Scientist: The target is a bacterial Roadblock/LC7 domain-containing protein, with this sequence: MFKKILQPLVEETEGGVGAILIGYDGIPIDQYVKPEGGLNLGLVAVELVSALKEVKKAVVLLNLGGLEEVSLKTQSFHILVRTLDENYFVALAINDRGNLGKARYLLSRDRIKILEALS

The starting design is a 69-residue minibinder: ELEIYVLVSILRSKVEELKQKLRELSIQFRVDVDMFRDDDGNLEIYVEIDDAEKGIIMYFHIKVEDDDQ

Co-folded model of the target and the binder:
């Protein structure tokens, strides 16, 4: 269902490897991973759920505004996370040769499409 | 170790409370705070929070927004 949005997002992103739409409960809705990507994005996103819960606790504790963006830096990949609502987020993985700025733009553009498809 | 970069905001009127909460948090964690004004006079706040027990470092870029007055 959401692959019609996720696939172009990944393929238009310089260095894009995969994207996943997932709940904070760790339940994936959909994903797209390039055939030769070499990344289990679903498994990575499950670990992301725990990390995002810690971030959310800090945001509440410090009385900060809404969480807009989270990114993770690993040795081989950058993973950009955008919140969709209280329940879901989308993660876009790019390799170390990718353009993170372009990735942010494309994810912001497609976030709106994903929100509309969820409703 | 996981490095997490977070973009969030705070209202101008809440900045002093944030400073106090960061001081309290530094009792349990290593916390580094950098606050400065850019060339346009906007307040920029960067916070690093290191939770060694969980293997997580969070880097906050906190945008300061004006209150509606």
């Amino acid at each position: 269902m959401f692959k019609k949005i996720l696939q172009p997002l990944v393929e238009e992103t310089e260095g894009g490897v995969g994207a996943i739409l997932i709940g904070y409960d760790g339940i994936p809705i959909d994903q797209y991973v390039k055939p030769e990507g070499g990344l289990n994005l679903g498994l990575v996103a499950v670990e992301l759920v725990s990390a995002l819960k810690e971030v959310k606790k800090a945001v509440v504790l410090l009385n900060l505004g809404g969480l807009e963006e989270v990114s993770l830096k690993t040795q081989s990949f950058h993973i950009l996370v955008r919140t969709l609502d209280e329940n879901y987020f989308v993660a876009l993985a790019i390799n170390d040769r990718g353009n993170l700025g372009k990735a942010r733009y494309l994810l912001s553009r497609d976030r709106i499409k994903i929100l509309e498809a969820l409703s | 170790e996981l490095e997490i970069y977070v973009l969030v905001s705070i209202l101008r009127s809440k900045v002093e409370e944030l400073k106090q909460k960061l001081r309290e948090l530094s009792i349990q964690f290593r916390v580094d705070v950098d606050m400065f004004r850019d060339d346009d006079g906007n307040l920029e706040i960067y916070v690093e929070i290191d939770d060694a027990e969980k293997g997580i470092i969070m880097y906050f870029h906190i945008k300061v927004e004006d209150d509606d007055q």

Where does it sit?

Colleague: Its first strand pairs with the target strand running from E68 to L72, while its first helix and fourth strand cover the target's helical A51, V55, A58 and L62 and the loop residue L64. Every structure and outcome here is computed, and no binding has been measured.

Scientist: Each step alters the best binder so far, the parent. What comes of Y to H at position 5, L to Y at 7, K to Y at 54 and F to W at 60?

Colleague: That ranks far lower, with no reliable pose. In the parent, binder Y5 and L7 pair with the target strand, and binder F60 rests on target A58 and L64. Extra bulk may crowd these contacts, but no single change can be blamed.

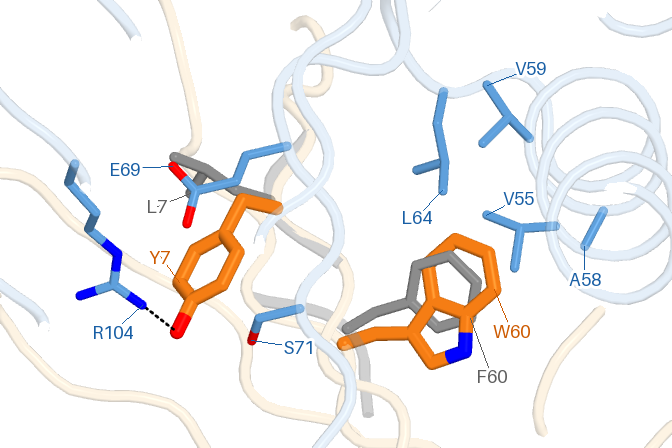
L to Y at 7 and F to W at 60 near target A58, L64 and E69, with old side chains gray, new ones orange and target residues blue. The close-ups each come from a single predicted structure, whose polar contacts are dashed; the description keeps to bonds found in a majority of the models.

Scientist: What about E to P at position 3, K to R at 21, D to E at 34 and M to F at 58?

Colleague: Affinity is expected to fall sharply, and the model cannot place the binder with confidence. Proline lacks a backbone NH and could distort the pairing strand, though the other changes are not cleared.

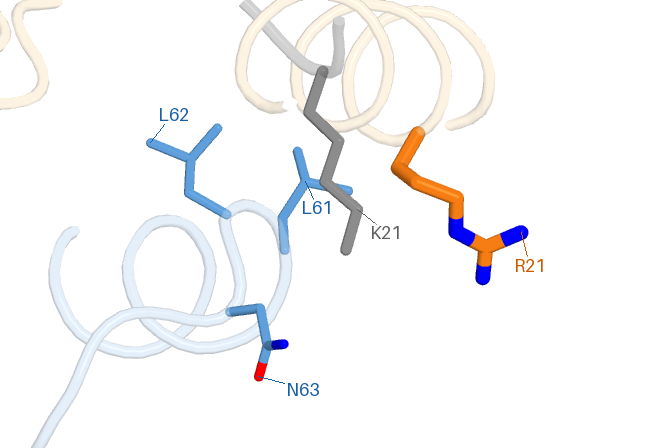
K to R at 21, overlaid on the parent's pose, beside target L61, L62 and N63.

Scientist: And Y to D at position 5, V to K at 6, L to Y at 7 and K to R at 63?

Colleague: It underperforms badly in silico, without a trustworthy pose. Binder V6 lies against target V55 in the parent, so lysine there may push a charge into a hydrophobic patch.

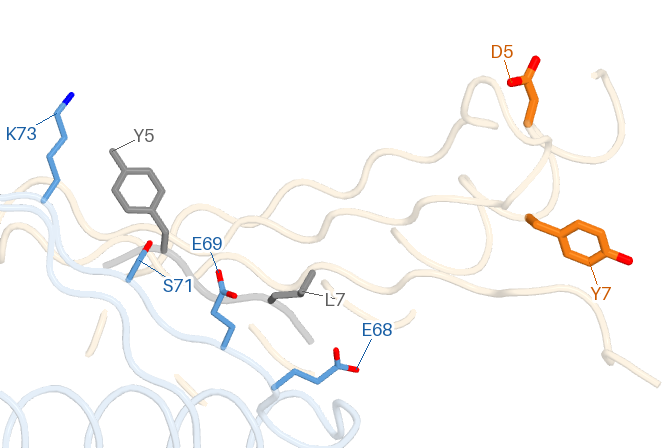
L to Y at 7 and Y to D at 5, overlaid on the parent's pose, near target E68, E69 and S71.

Scientist: How about I to M at position 4, I to V at 10, L to I at 22 and K to A at 54?

Colleague: The rank is about the same. Binder M4 trades target L72 for L52 and V70, and binder V10 still meets target L64. Binder I22 only grazes target L62, which binder L25 now covers. Position 54 loses its salt bridge to target E54, suggesting that it is dispensable. The parent stays.

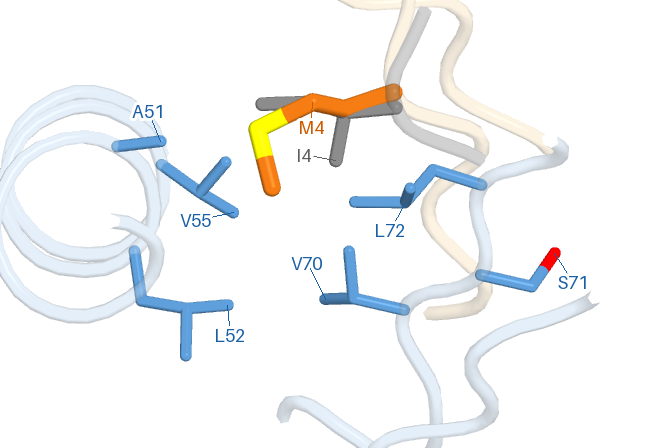
I to M at 4 among target A51, L52, V55 and V70.

Scientist: Suppose we take L to Y at position 2, Y to S at 5, K to H at 54 and I to F at 62?

Colleague: A large loss of affinity is predicted, and no convincing complex emerges. The parent's L2 and I62 touch target L72 and L64, where rigid rings might fit poorly. Serine also favors strands less than tyrosine does.

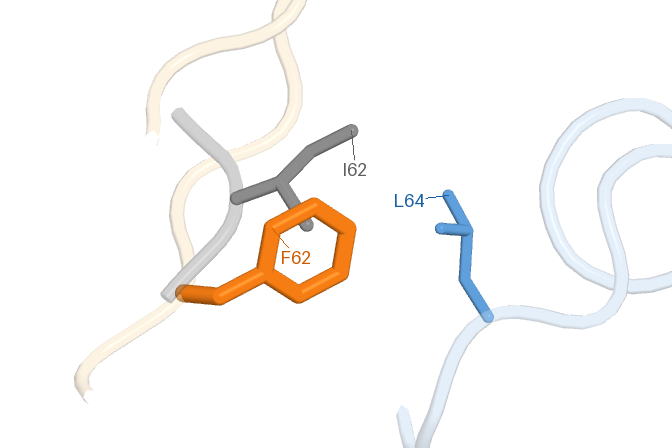
I to F at 62, overlaid on the parent's pose, beside target L64.

Scientist: What of Y to T at position 5, L to A at 7, E to V at 17 and L to F at 22?

Colleague: This ranks much lower, its placement uncertain. Alanine would give up the binder's side-chain packing on target E69, and phenylalanine might crowd target L62, but both explanations are guesses.

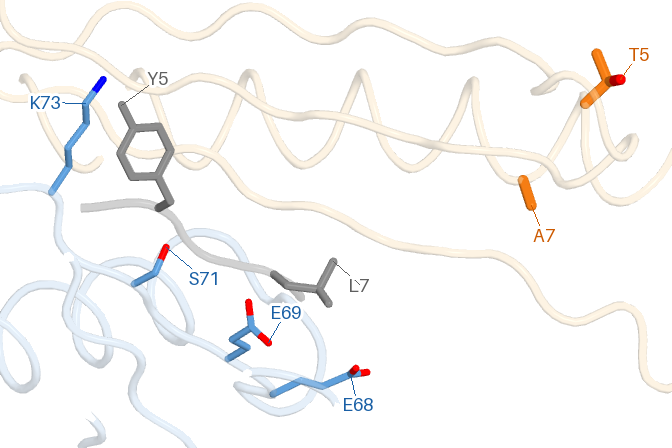
L to A at 7 and Y to T at 5, overlaid on the parent's pose, near target E69 and S71.

Scientist: And I to L at position 4, L to R at 7, E to P at 16 and K to R at 21?

Colleague: Those are expected to enhance affinity, and all carry into the new parent. Binder R7 keeps the backbone hydrogen bonds to target E68 and E69 and adds a salt bridge to E69, although it also lies against the positive target R104. Binder R21 retains its hydrogen bond to the target L61 backbone and now reaches N63. Binder L4 exchanges target V55 for V70, while binder P16 has no lasting contact. The arginines plausibly help, but neither is isolated.

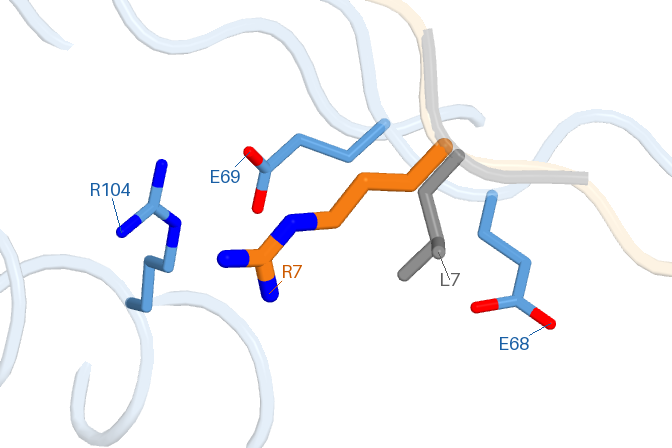
L to R at 7 beside target E68, E69 and R104.

Scientist: From there, what about L to F at position 4, R to M at 21, K to P at 54 and E to I at 65?

Colleague: The design ranks far lower. Binder F4 touches more of the target, including L48 and L52, but binder M21 loses the hydrogen bond to target L61 and binder P54 leaves target E54. Binder S9 also loses its backbone bond to target G65, so the ring may be displacing the strand.

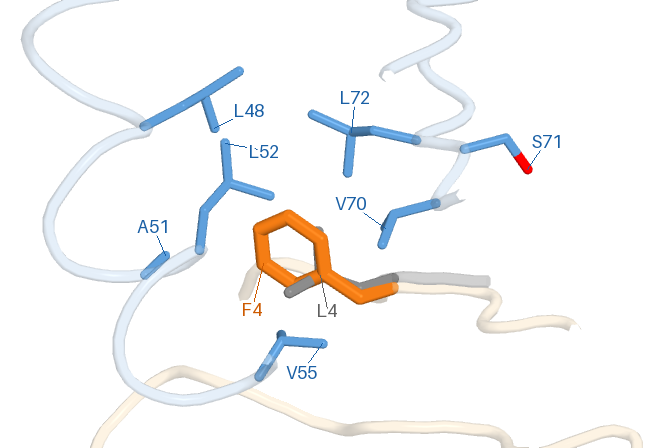
L to F at 4 among target L48, A51, L52, V55 and V70.

Scientist: Next, I to M at position 10, K to M at 14, R to M at 21 and L to Y at 22?

Colleague: It falls far behind in silico, with no dependable pose. Methionine cannot donate the hydrogen bond that binder R21 gives target L61, and tyrosine may be too large against target L62.

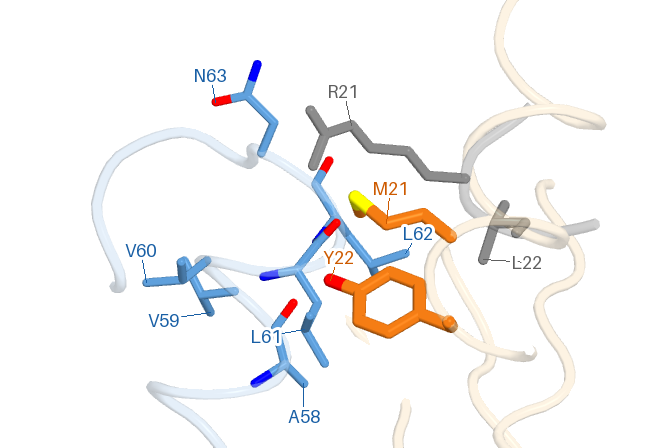
R to M at 21 and L to Y at 22, overlaid on the parent's pose, near target L61, L62 and N63.

Scientist: What happens with K to A at position 54, M to G at 58, F to V at 60 and I to Y at 62?

Colleague: Predicted affinity drops steeply, and the docking is unreliable. Shrinking binder positions 58 and 60 probably strips hydrophobic cover from target V55, A58 and L64. Alanine at binder position 54 appeared earlier in a neutral step, making it a weaker suspect.

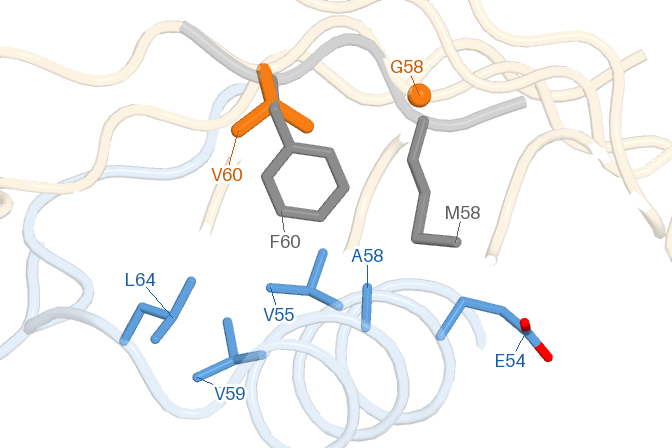
F to V at 60 and M to G at 58 near target V55, A58 and L64.

Scientist: And E to P at position 3, R to Y at 7, F to D at 60 and I to M at 62?

Colleague: That ranks far below the parent and lacks a credible pose. Tyrosine cannot form the salt bridge with target E69, and aspartate would put a charge against the nonpolar target A58 and L64. Either could contribute, as could the proline.

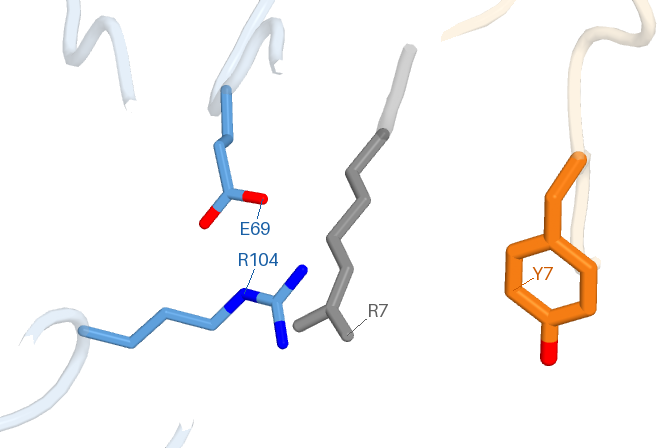
R to Y at 7, overlaid on the parent's pose, beside target E69 and R104.

Scientist: How do R to Y at position 7, K to R at 14, L to Y at 18 and L to N at 25 fare?

Colleague: They underperform heavily in silico. Binder Y18 still meets target L62 and L64, but binder Y7 keeps only the backbone bond to target E69, and binder S9 lets go of target G65. That suggests frayed strand pairing.

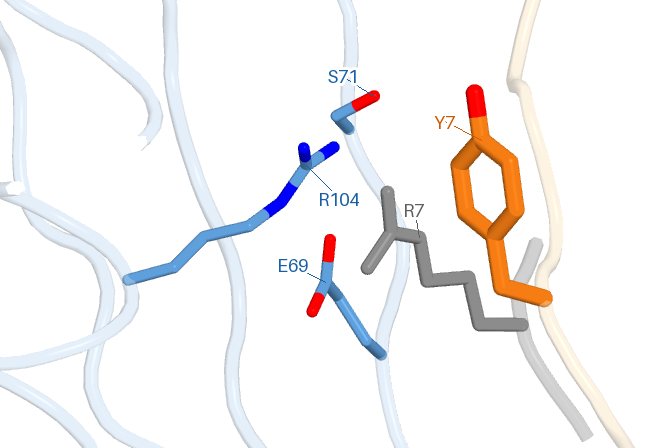
R to Y at 7 near target E69, S71 and R104.

Scientist: What about R to K at position 7, L to W at 18, L to I at 22 and I to V at 62?

Colleague: These are expected to reduce affinity. Binder K7 stays near target R104 without the salt bridge to E69, so positive charge alone may not suffice. Binder W18 swaps packing on target L62 for a hydrogen bond to its backbone. Binder V62 holds target L64, but binder F60 slips off it.

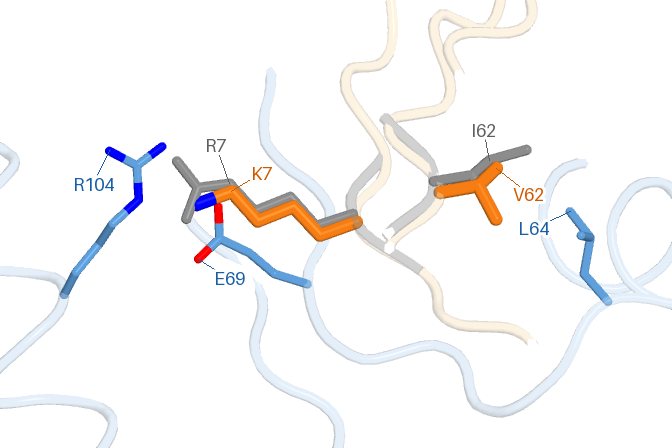
R to K at 7 and I to V at 62 near target L64, E69 and R104.

Scientist: Then V to A at position 8, I to V at 10, N to G at 42 and E to A at 53?

Colleague: It ranks level with the parent, which is kept. Binder A8 only brushes target L64 and L67, where valine packed, while binder V10 stays on target L64. The other positions have no stable contact. This edge seems to tolerate smaller side chains.

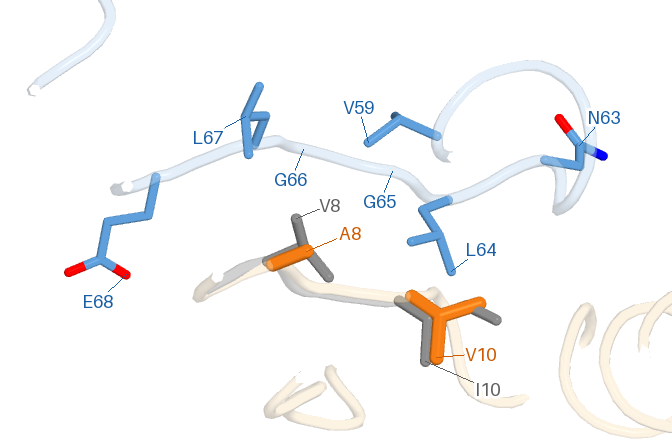
V to A at 8 and I to V at 10 near target L64 and L67.

Scientist: And I to V at position 10, L to N at 11, K to N at 14 and D to E at 66?

Colleague: Predicted affinity is essentially unchanged, so the parent remains. Valine again preserves the contact with target L64, and the rest had little or no contact to lose.

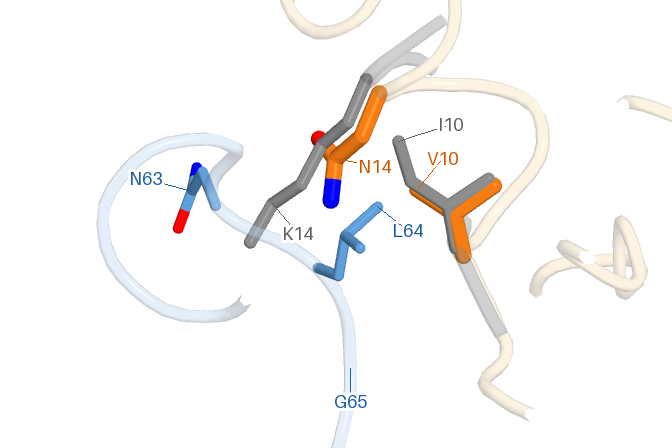
I to V at 10 and K to N at 14 near target N63, L64 and G65.

Scientist: What follows from L to F at position 22, I to V at 56, I to M at 62 and E to D at 65?

Colleague: A much lower rank. Binder F22 and M62 keep their target partners, L62 and L64, but binder V56 leaves target E54. Binder L18 loses target L64 and binder R21 its bond to target L61, so the larger side chains may shift the binder's helix.

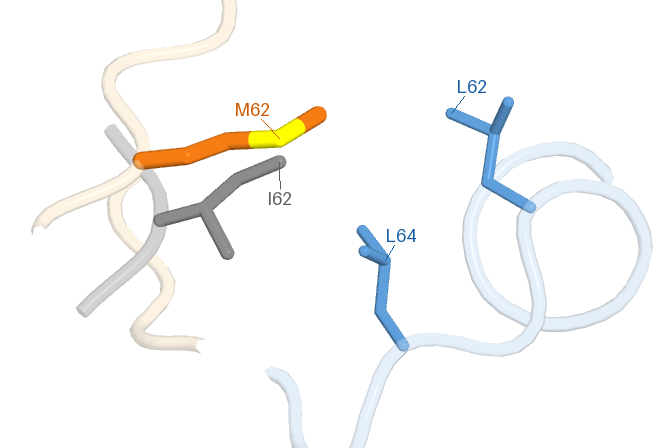
I to M at 62 beside target L62 and L64.

Scientist: How about V to A at position 8, R to K at 21, D to N at 38 and M to P at 58?

Colleague: It underperforms in silico. Binder P58 abandons target V55 and A58, binder K21 no longer reaches target N63, and binder R7 loses its salt bridge. Proline within a strand is a likelier cause than the previously tolerated alanine.

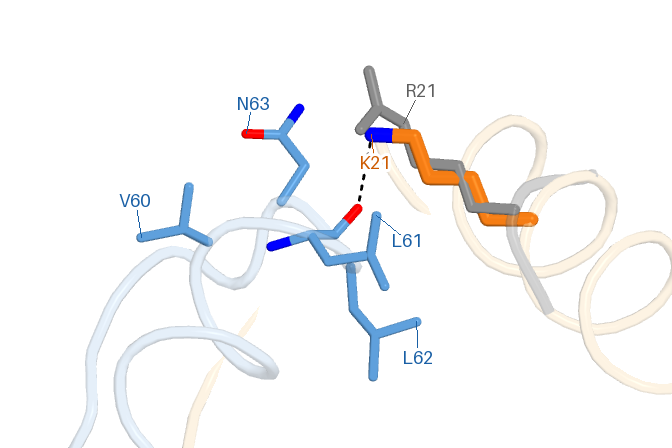
R to K at 21 beside target L61, L62 and N63.

Scientist: And L to M at position 2, R to Y at 7, I to L at 10 and L to I at 22?

Colleague: That ranks lower. Binder Y7 keeps its backbone pairing this time but has no salt bridge to target E69. Binder L10 stays on target L64, while binder I22 loosens from target L62 and binder S9 loses target G65. The lost polar contacts may explain the decline.

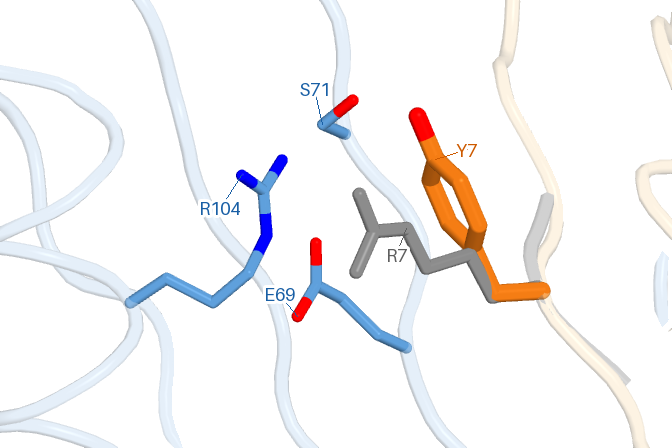
R to Y at 7 beside target E69, S71 and R104.

Scientist: What about E to D at position 17, Q to D at 20, F to M at 29 and M to F at 58?

Colleague: It outperforms the parent in silico and replaces it. Binder F58 keeps methionine's contacts with target V55 and A58 and extends to E54, while binder F60 gains target L62 and binder L4 gains target V55. Binder D17 gives up a hydrogen bond to target N63, and positions 20 and 29 make no steady contact. Fuller packing on the target helix is a plausible reason, though not isolated, and the same phenylalanine ranked far lower in different company.

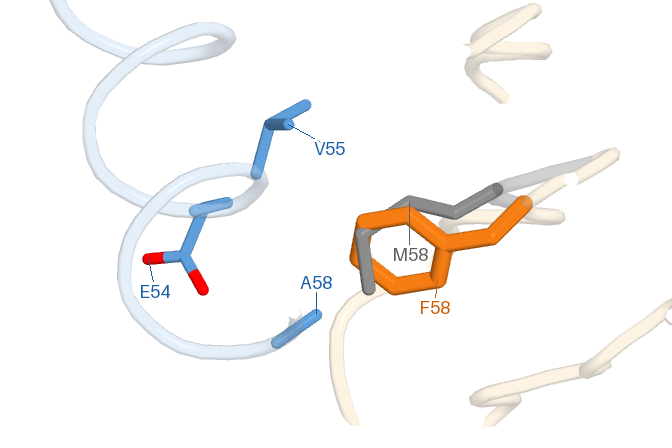
M to F at 58 against target E54, V55 and A58.

Scientist: Which design is best overall?

Colleague: That one, which ranks far higher than the start and has a confidently predicted interface: ELELYVRVSILRSKVPDLKDRLRELSIQMRVDVDMFRDDDGNLEIYVEIDDAEKGIIFYFHIKVEDDDQ

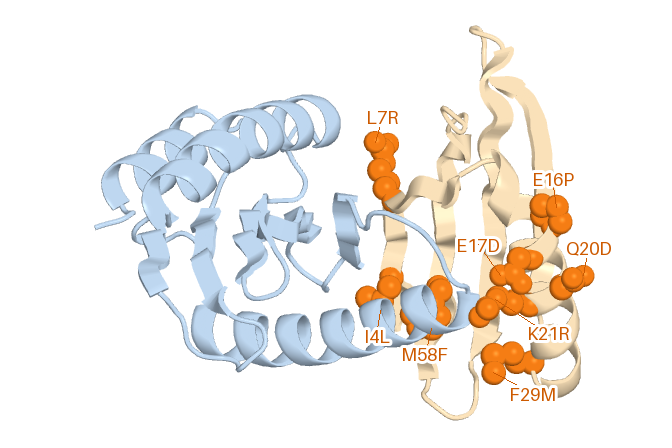
The final complex, with the target pale blue, the binder pale orange and side chains that differ from the start as orange spheres.

Scientist: So what does this target want from a binder?

Colleague: The predictions favor a first strand whose positions 5, 7 and 9 pair through the backbone with target S71, E69, E68 and G65. They favor arginine at binder position 7, bridging to target E69, and at 21, bonding to the target L61 backbone.

The rest is mainly hydrophobic. Binder L4 and V6 cover target V55, with L4 also on A51, and binder F58 and F60 lie along the target helix around A58. Aliphatic side chains at binder positions 8, 10, 18, 22 and 62 surround target L62 and L64, with room for smaller ones at 8 and 10.

Designs rank lower when they carry proline in a strand, charge at binder positions 6 or 60, tyrosine at 7, methionine at 21, or rings at 4, 18, 22 or 62. Since the changes always come in groups, those warnings describe trends rather than proven causes.